# Fitting a minibinder to a DUF4440 domain-containing protein

The site on this DUF4440 domain-containing protein mixes aromatic and aliphatic side chains with acids and bases. A binder has to cover the nonpolar surface without stripping water from charged groups and leaving them unpaired.

Target sequence: MKRFAILFTVILAFTSTVQAQTTEDSVKITINQLFEGMKNADTVLLKSAFTDDPILQTVATNKKKQVYIKSDKFKDFVKFIGDQKVGEADERVEFETIRIDGPLAMVWAPYQFYYKGKFHHCGVNSFQLVRIDNNWKIQYLIDTRQKDCNK

Starting minibinder, 65 residues: MEEEIKKVVKEVIEEVAPHRGVWVFIAILARARKRLIKEHGLKDEDDDLLIELADELLDEYDEEQ

The predicted pose of the binder on its target:
């Protein structure tokens, strides 16, 4: 009479961490399509990163230290990028924080902007993204800008 | 050519900067470059000066706001 009980412990390697990482990567892909579109003056790729009618804004401060908001029309932004020479506009980001709740994502991304290889300005991009037809699209981008972020 | 660049860039800044926030520098360069090429014969060797002056003049405009 054989008494070998082979106990196979099935280790379920499912972790929420693994799932969150691949979902975060898909969010990063969309944002990187924006910056690749900018760098290559590729308006098709650029537009593919956005919803049909996104909000684009900048938080600005006047010399009286009063905060106000500037808004851009998306069509104008696309046109201005399409008018650049390839390789001139180069925005480099760090994905500092990504938060995801189902079809909604927010991204806090400090950035440095270079033009023709020369540092121009820096700040933070604040993105709101929505997943539509299984694709992340930028619905809202608001940023800050300043000349000295090196601390 | 420097004085013509300054004049055109100042005009373009007044046209663009009050109404633009995100990537305003790119918008200024695009419009100013086209206008300078057409109206003043801007050459490729002048482009670095255009970029430098546009950066400086936009900074001055922003500090005045």
């Amino acid at each position: 009479m054989k008494r070998f009980a082979i106990l196979f412990t099935v280790i379920l390697a499912f972790t929420s961490t693994v799932q969150a990482q691949t979902t975060e990567d898909s969010v990063k892909i969309t944002i990187n399509q924006l910056f690749e579109g900018m760098k290559n003056a590729d308006t098709v790729l650029l537009k593919s990163a956005f919803t049909d009618d996104p909000i684009l804004q900048t938080v600005a401060t006047n010399k009286k230290k009063q905060v106000y908001i500037k808004s851009d029309k998306f069509k104008d932004f696309v046109k201005f990028i399409g008018d650049q020479k390839v390789g001139e506009a180069d925005e480099r980001v760090e994905f500092e924080t990504i938060r995801i709740d189902g079809p909604l994502a927010m991204v806090w991304a400090p950035y440095q902007f270079y033009y023709k290889g020369k540092f121009h300005h820096c700040g933070v991009n604040s993105f709101q993204l929505v997943r539509i037809d299984n694709n992340w699209k930028i619905q809202y981008l608001i940023d800050t800008r300043q000349k000295d972020c090196n601390k | 050519m420097e004085e013509e660049i300054k004049k055109v860039v100042k005009e373009v800044i007044e046209e663009v900067a009050p109404h633009r926030g995100v990537w305003v520098f790119i918008a200024i360069l695009a419009r100013a470059r086209k206008r300078l090429i057409k109206e003043h014969g801007l050459k490729d060797e002048d482009d670095d000066l255009l970029i430098e002056l546009a950066d400086e003049l936009l900074d001055e405009y922003d500090e005045e706001q």

All structures and binding effects described here are computed predictions, not laboratory measurements. Each variant is made from the parent sequence, the best design so far, and replaces it only by ranking higher. Substitutions always refer to the binder.

## A17→S/I26→K

A17→S/I26→K likely disfavors complex formation. Loop residue A17 only grazes the target, whereas I26 in helix 2 nestles against target I81, Q84 and F113. The variant cannot be placed reliably, so its contacts are unknown, but a charge in that largely nonpolar patch is the probable cause.

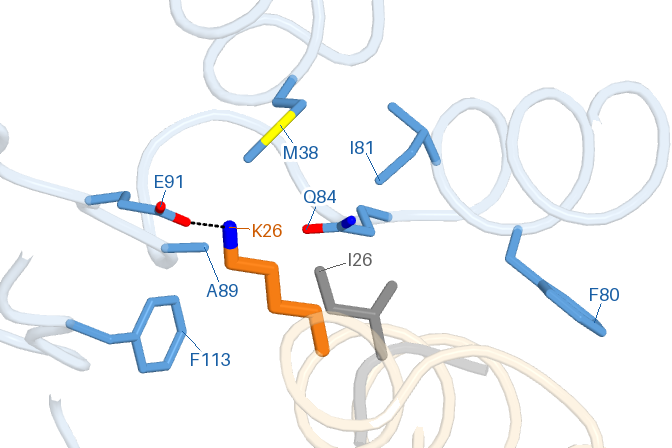
I26→K near target F80, I81, Q84 and F113, with the old side chain gray, the new one orange and target residues blue. In every panel, a dashed line is a polar contact in that particular model; some don't hold up in repeat predictions, and the text doesn't count them.

## R20→S/F25→Q

For the R20→S/F25→Q variant, the predicted strength of binding persists, and the parent sequence stays. Loop position 20 gives up its salt bridge to target D76. In helix 2, F25 leans on target Y115 and H120; glutamine keeps the H120 contact and hydrogen-bonds to target H121 and R145, which may offset the losses.

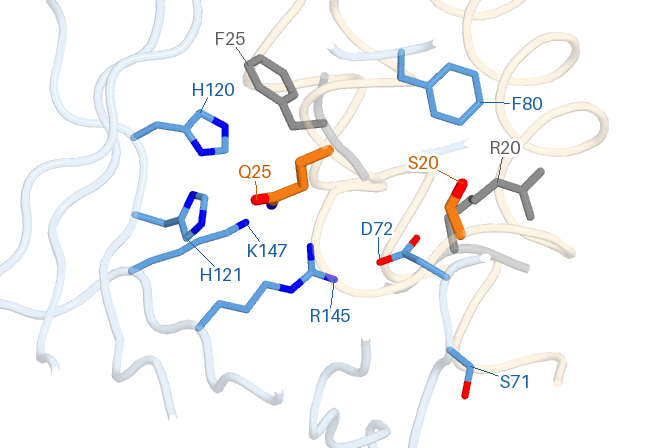
R20→S/F25→Q with target D72, F80, H120, H121 and R145.

## R20→M/G21→Y

Predicted affinity for R20→M/G21→Y is improved, and this becomes the parent sequence. Methionine trades the salt bridge to target D76 for contact with target D72, F77 and F80. Next along the loop, tyrosine lays a side chain against target T58, K70 and R145. Covering more surface plausibly helps, though neither substitution can be credited alone.

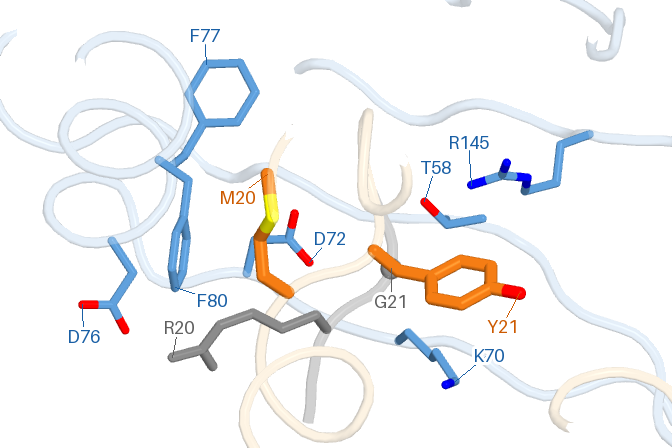
R20→M/G21→Y with target T58, K70, D76, F77, F80 and R145.

## A30→N/D47→H

For A30→N/D47→H, computed binding shows a loss relative to the parent sequence. A30 in helix 2 sits against target D83 and Q84; asparagine keeps the Q84 contact and hydrogen-bonds to the backbone of target K85. In helix 3, histidine removes an acid near target E88 but makes little contact. These changes look harmless and do not readily explain the loss.

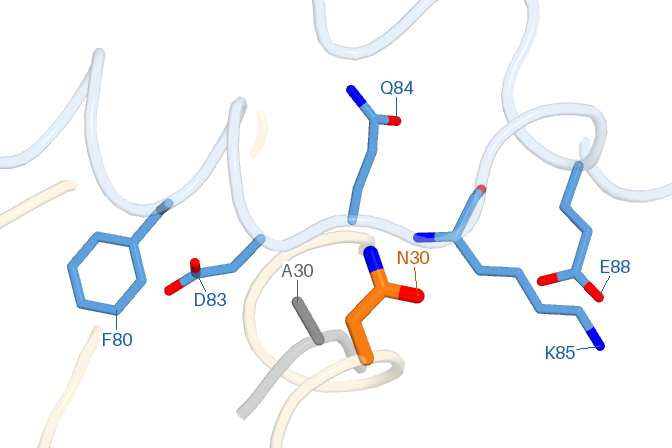
A30→N beside target D83, Q84 and K85.

## A30→K

When A30→K is modeled, the complex is strongly destabilized. Alanine's contacts with target D83 and Q84 give way to no dependable binding geometry at all. This single substitution suggests that position 30 has little room, and lysine may also be repelled by target K85.

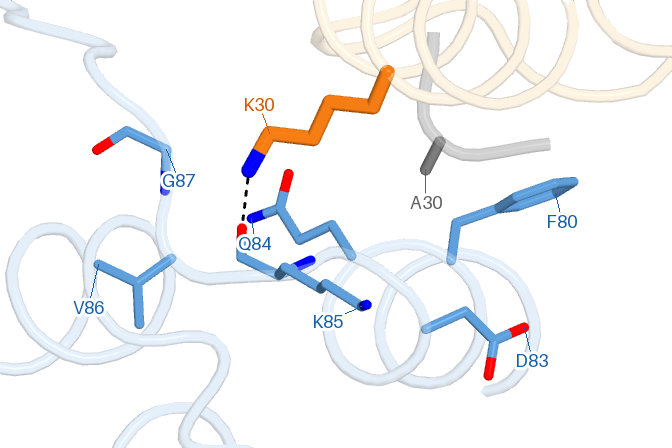
A30→K near target F80, D83, Q84 and K85.

## F25→L/D48→Q

F25→L/D48→Q likely works against complex formation. Leucine still touches target H120 but exchanges target Y115 for F113, while position 48 in helix 3 loses its salt bridge to target K116. Either the missing ring or the missing charge could be responsible.

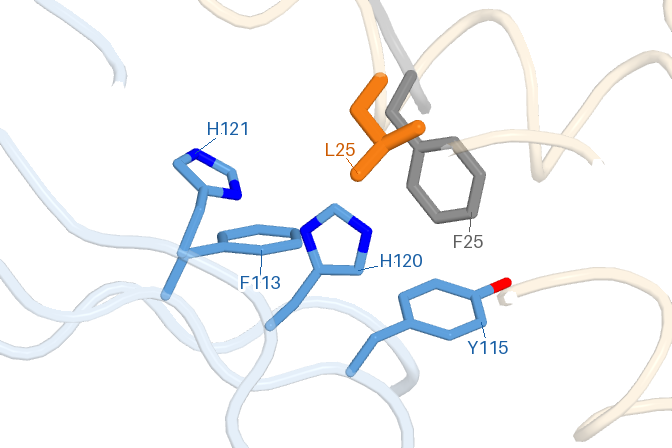
F25→L among target F113, Y115 and H120.

## V22→K

For the V22→K variant, the predicted strength of binding grows, and the substitution is carried forward. Valine in the loop touches target F77. Lysine keeps the backbone hydrogen bond to target D72, lies along target L141, forms salt bridges with target E91 and D143, and hydrogen-bonds to target N125. Its long chain apparently delivers a positive charge to acids that valine cannot satisfy.

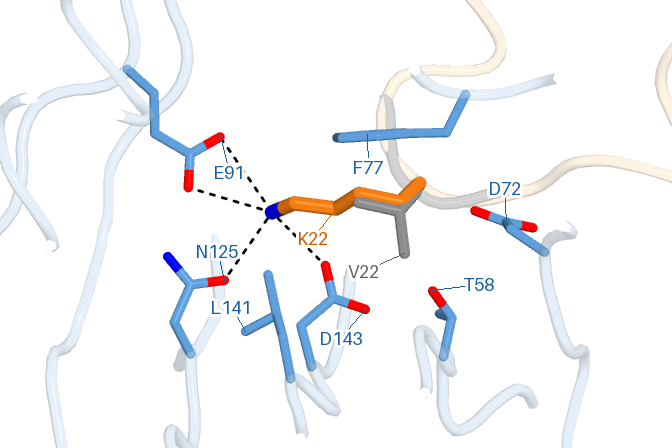
V22→K with target F77, E91, N125, L141 and D143.

## K22→R/D59→P

Predicted affinity for K22→R/D59→P is compromised. Arginine retains lysine's salt bridges and adds a hydrogen bond to target Y111. However, binder positions 59 and 55 both lose their salt bridges to target K147. Proline may distort helix 3, although a cost from the bulkier arginine cannot be excluded.

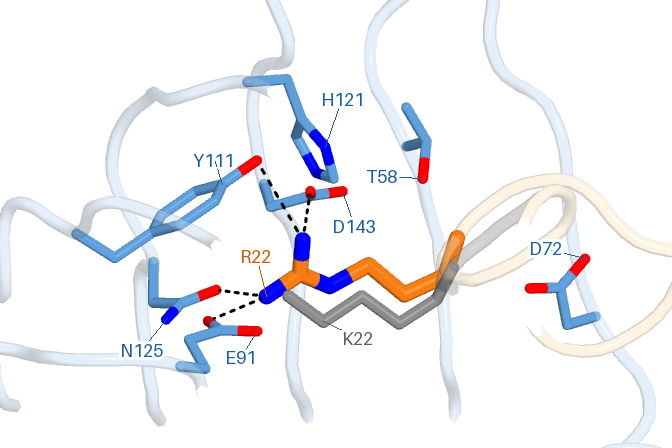
K22→R with target E91, Y111, N125 and D143.

## Y21→L

For Y21→L, computed binding is on a par with the parent sequence, which keeps its tyrosine. Leucine no longer reaches target A60 but preserves the contacts with target T58, K70 and R145 and the backbone hydrogen bond to target D72. The aromatic ring therefore seems dispensable.

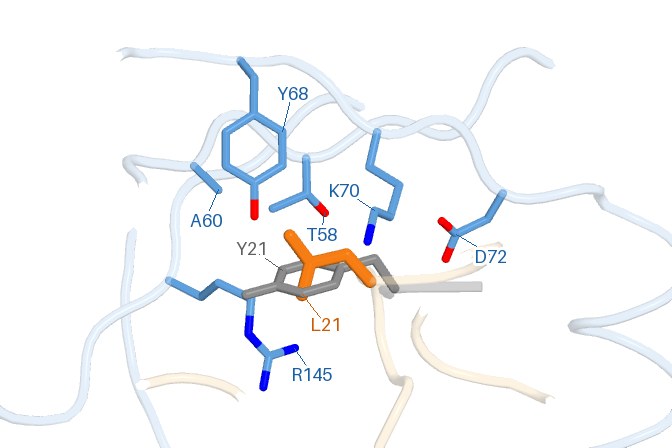
Y21→L beside target T58, A60, K70 and R145.

## H19→K/W23→Y

When H19→K/W23→Y is modeled, the complex is essentially unaffected, and neither substitution is kept. Loop residue H19 has only glancing contacts, while lysine reaches target D76 and F80. W23 fills a pocket lined by target M38, F77, I81 and F113 and hydrogen-bonds to target E91. Tyrosine loses target L34 and F35 but plays both roles, so a smaller polar aromatic may suffice.

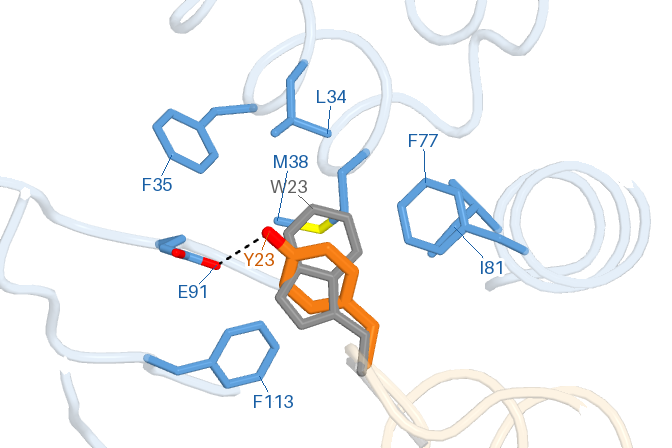
W23→Y among target M38, F77, I81, E91 and F113.

## R33→L

R33→L likely disfavors complex formation, and by a wide margin. From helix 2, arginine forms a salt bridge with target E88, hydrogen-bonds to target Y115 and lies along target K85 despite their like charges. The variant has no trustworthy bound arrangement, probably because leucine can supply neither polar interaction.

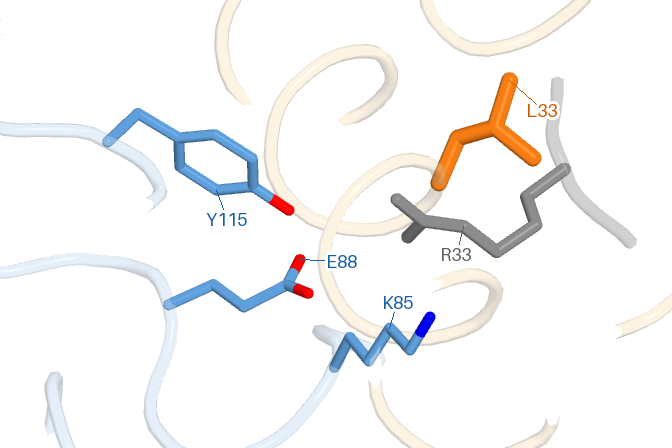
R33→L, laid onto the parent sequence's pose, with target K85, E88 and Y115.

## Y21→Q/L29→F

For the Y21→Q/L29→F variant, the expected strength of binding holds, leaving the parent sequence in place. Glutamine covers much of tyrosine's footprint and hydrogen-bonds to target K70. In helix 2, phenylalanine keeps leucine's contact with target Y115 and adds target K85. Binder R33 loses its salt bridge to target E88, so gains and losses may cancel.

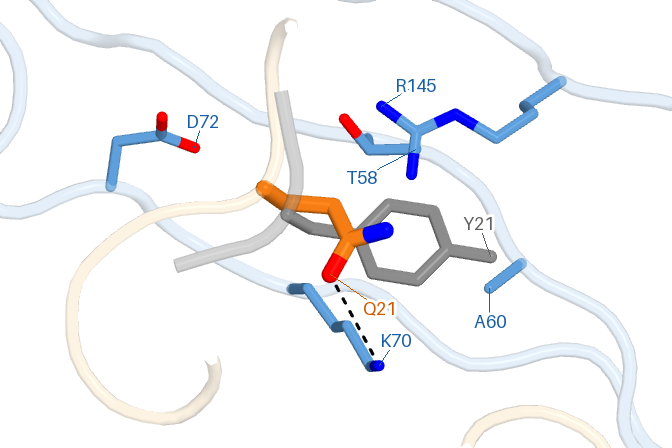
Y21→Q beside target T58, K70, D72 and R145.

## A30→H/D47→E

Predicted affinity for A30→H/D47→E is reduced. Histidine stays against target D83 and adds a hydrogen bond to its backbone. Glutamate keeps the salt bridge to target K116 but loses the one to K85. Binder W23 also slips away from target L34 and F77. Crowding at position 30 would fit the asparagine and lysine results too.

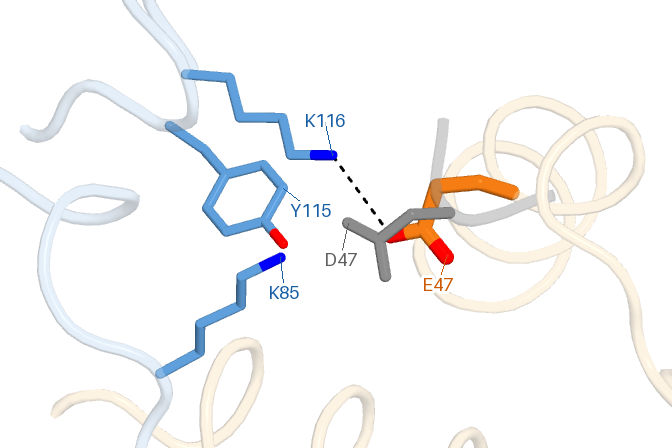
D47→E with target K85, Y115 and K116.

## D47→M/D55→S

For D47→M/D55→S, computed binding matches the parent sequence, which is retained. Methionine forfeits the salt bridges to target K85 and K116 but also removes a charge near target E88. Serine, also in helix 3, keeps the hydrogen bond to target H120 while losing the salt bridge to target K147. These ion pairs may contribute little overall.

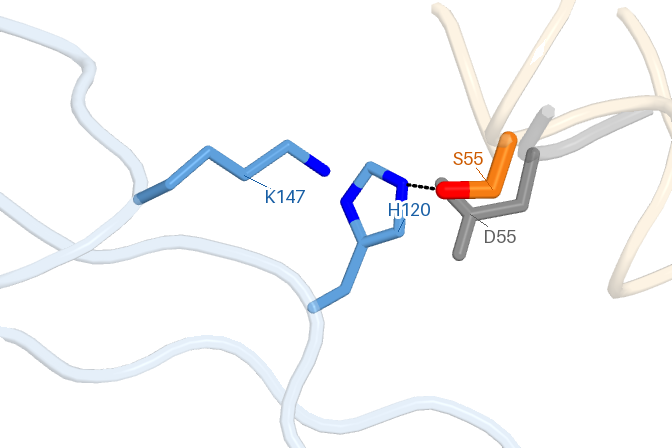
D55→S beside target H120 and K147.

## Y21→G/L29→I

When Y21→G/L29→I is modeled, the complex is stabilized, and both substitutions enter the parent sequence. Glycine sheds tyrosine's side-chain contacts but keeps the backbone hydrogen bond to target D72. Isoleucine touches target Y115 as leucine does. Binder K22 shifts its backbone hydrogen bond from target D72 to T58 and meets target Y111. The loop may settle better, or isoleucine may fit better; the contacts do not say which.

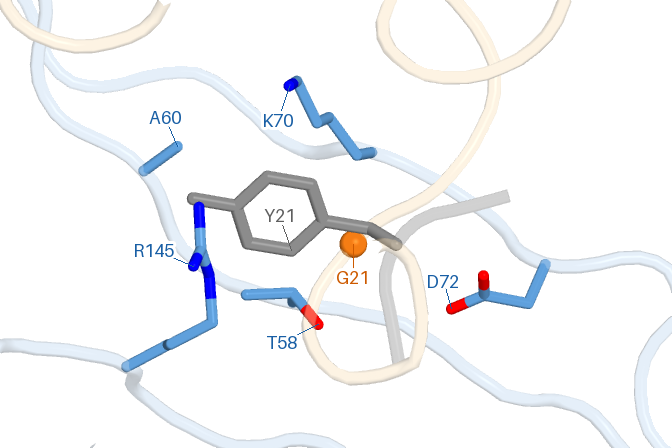
Y21→G with target T58, K70, D72 and R145.

## G21→R/E64→K

G21→R/E64→K likely disfavors complex formation severely. Where glycine offers only backbone, arginine rests against target T58 and K70 and brings its charge close to target R145. Position 64 in helix 3 merely brushes target K63 before and after. Both substitutions add positive charge near basic residues, making repulsion a reasonable inference.

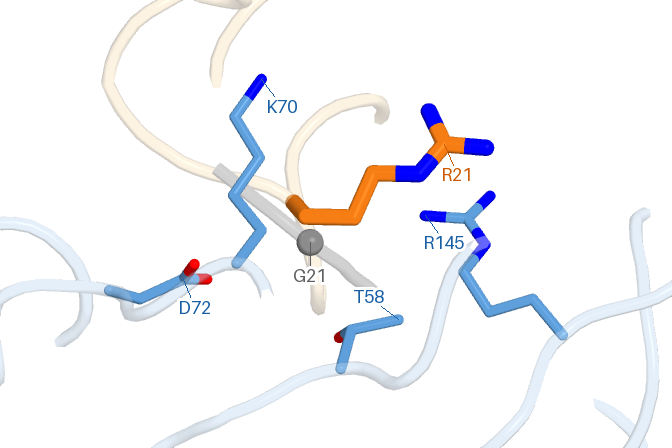
G21→R near target T58, K70 and R145.

## R33→M/D59→E

For the R33→M/D59→E variant, the predicted strength of binding shrinks sharply. Methionine loses the salt bridge to target E88 and scarcely reaches target K85. Glutamate, though still acidic, fails to keep aspartate's salt bridge to target K147. The R33→L result points to the missing arginine, but position 59 may share the blame.

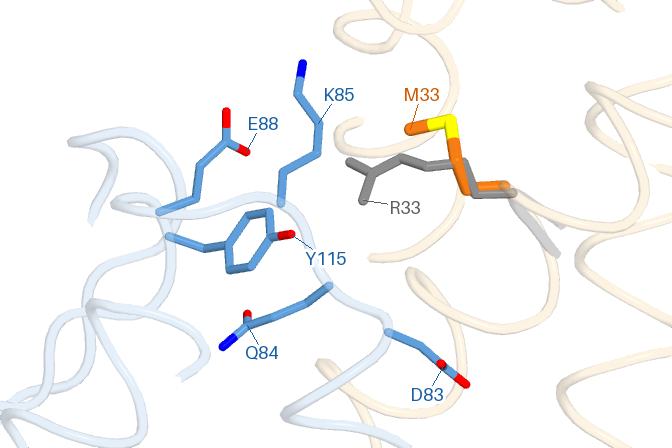
R33→M with target K85, E88 and Y115.

## F25→N/Q65→M

Predicted affinity for F25→N/Q65→M is heavily compromised. Asparagine gives up the ring's contact with target Y115 and hydrogen-bonds to target H120 and R145, while binder I26 loses touch with target F80. The terminal residue keeps its backbone hydrogen bond to target K63. Since glutamine at 25 is tolerated in an earlier background, polarity alone does not explain so large a drop.

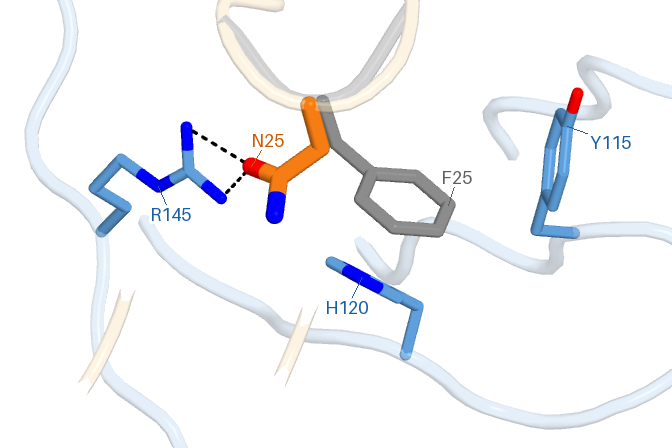
F25→N with target Y115, H120 and R145.

## R31→I/E63→A

For R31→I/E63→A, computed binding shows a gain over the parent sequence, and both substitutions are kept. R31 in helix 2 only skims target F80, whereas isoleucine settles against the ring. Position 63 in helix 3 hardly touches target K63 in either form. The new nonpolar contact is a plausible cause, though no variant isolates it.

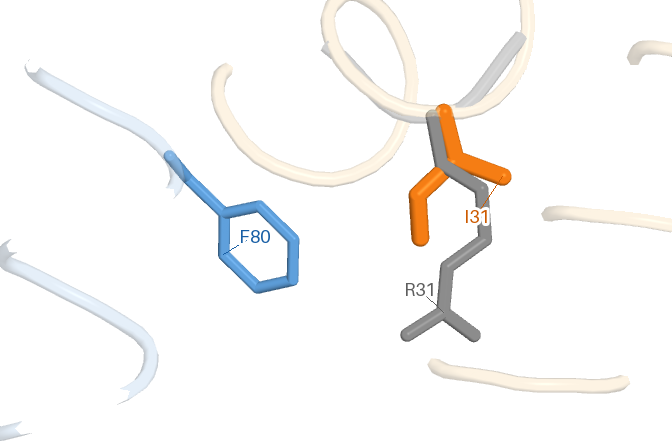
R31→I beside target F80.

## The resulting design

The best design overall carries R20→M/V22→K/L29→I/R31→I/E63→A and ranks far above the start in predicted binding, with a confidently modeled interface.

Final sequence: MEEEIKKVVKEVIEEVAPHMGKWVFIAIIAIARKRLIKEHGLKDEDDDLLIELADELLDEYDAEQ

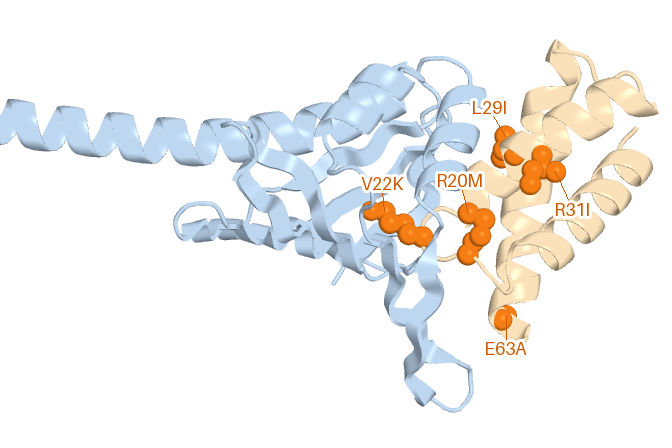
The whole final complex, with the target pale blue, the binder pale orange and side chains that differ from the start as orange spheres.

## What this target wants from a binder

The predictions favor a binder loop that combines charge with nonpolar bulk. Lysine at 22, reaching target E91, N125 and D143, is the one gain traced to a single substitution. Position 23 suits tryptophan or tyrosine in the pocket around target M38 and F77. Position 21 hydrogen-bonds through its backbone and accepts glycine or several uncharged side chains.

Around target F80, the predictions favor nonpolar binder residues: M20, I26, A27, I31 and a small alanine at 30. Binder F25 and I29 cover target Y115, and arginine is preferred at 33, near target E88. Helix 3 presents acids to target K116 and K147. Binder D47 and D55 appear replaceable, while the case for D48 and D59 rests only on paired substitutions.

The clearest things to avoid are enlarging position 30 and replacing R33 with a nonpolar residue. Paired substitutions also warn against positive charge at 21 or 26, leucine or asparagine at 25, and proline at 59. Extra hydrogen bonds alone are a poor guide, since several variants gain them and still lose predicted affinity.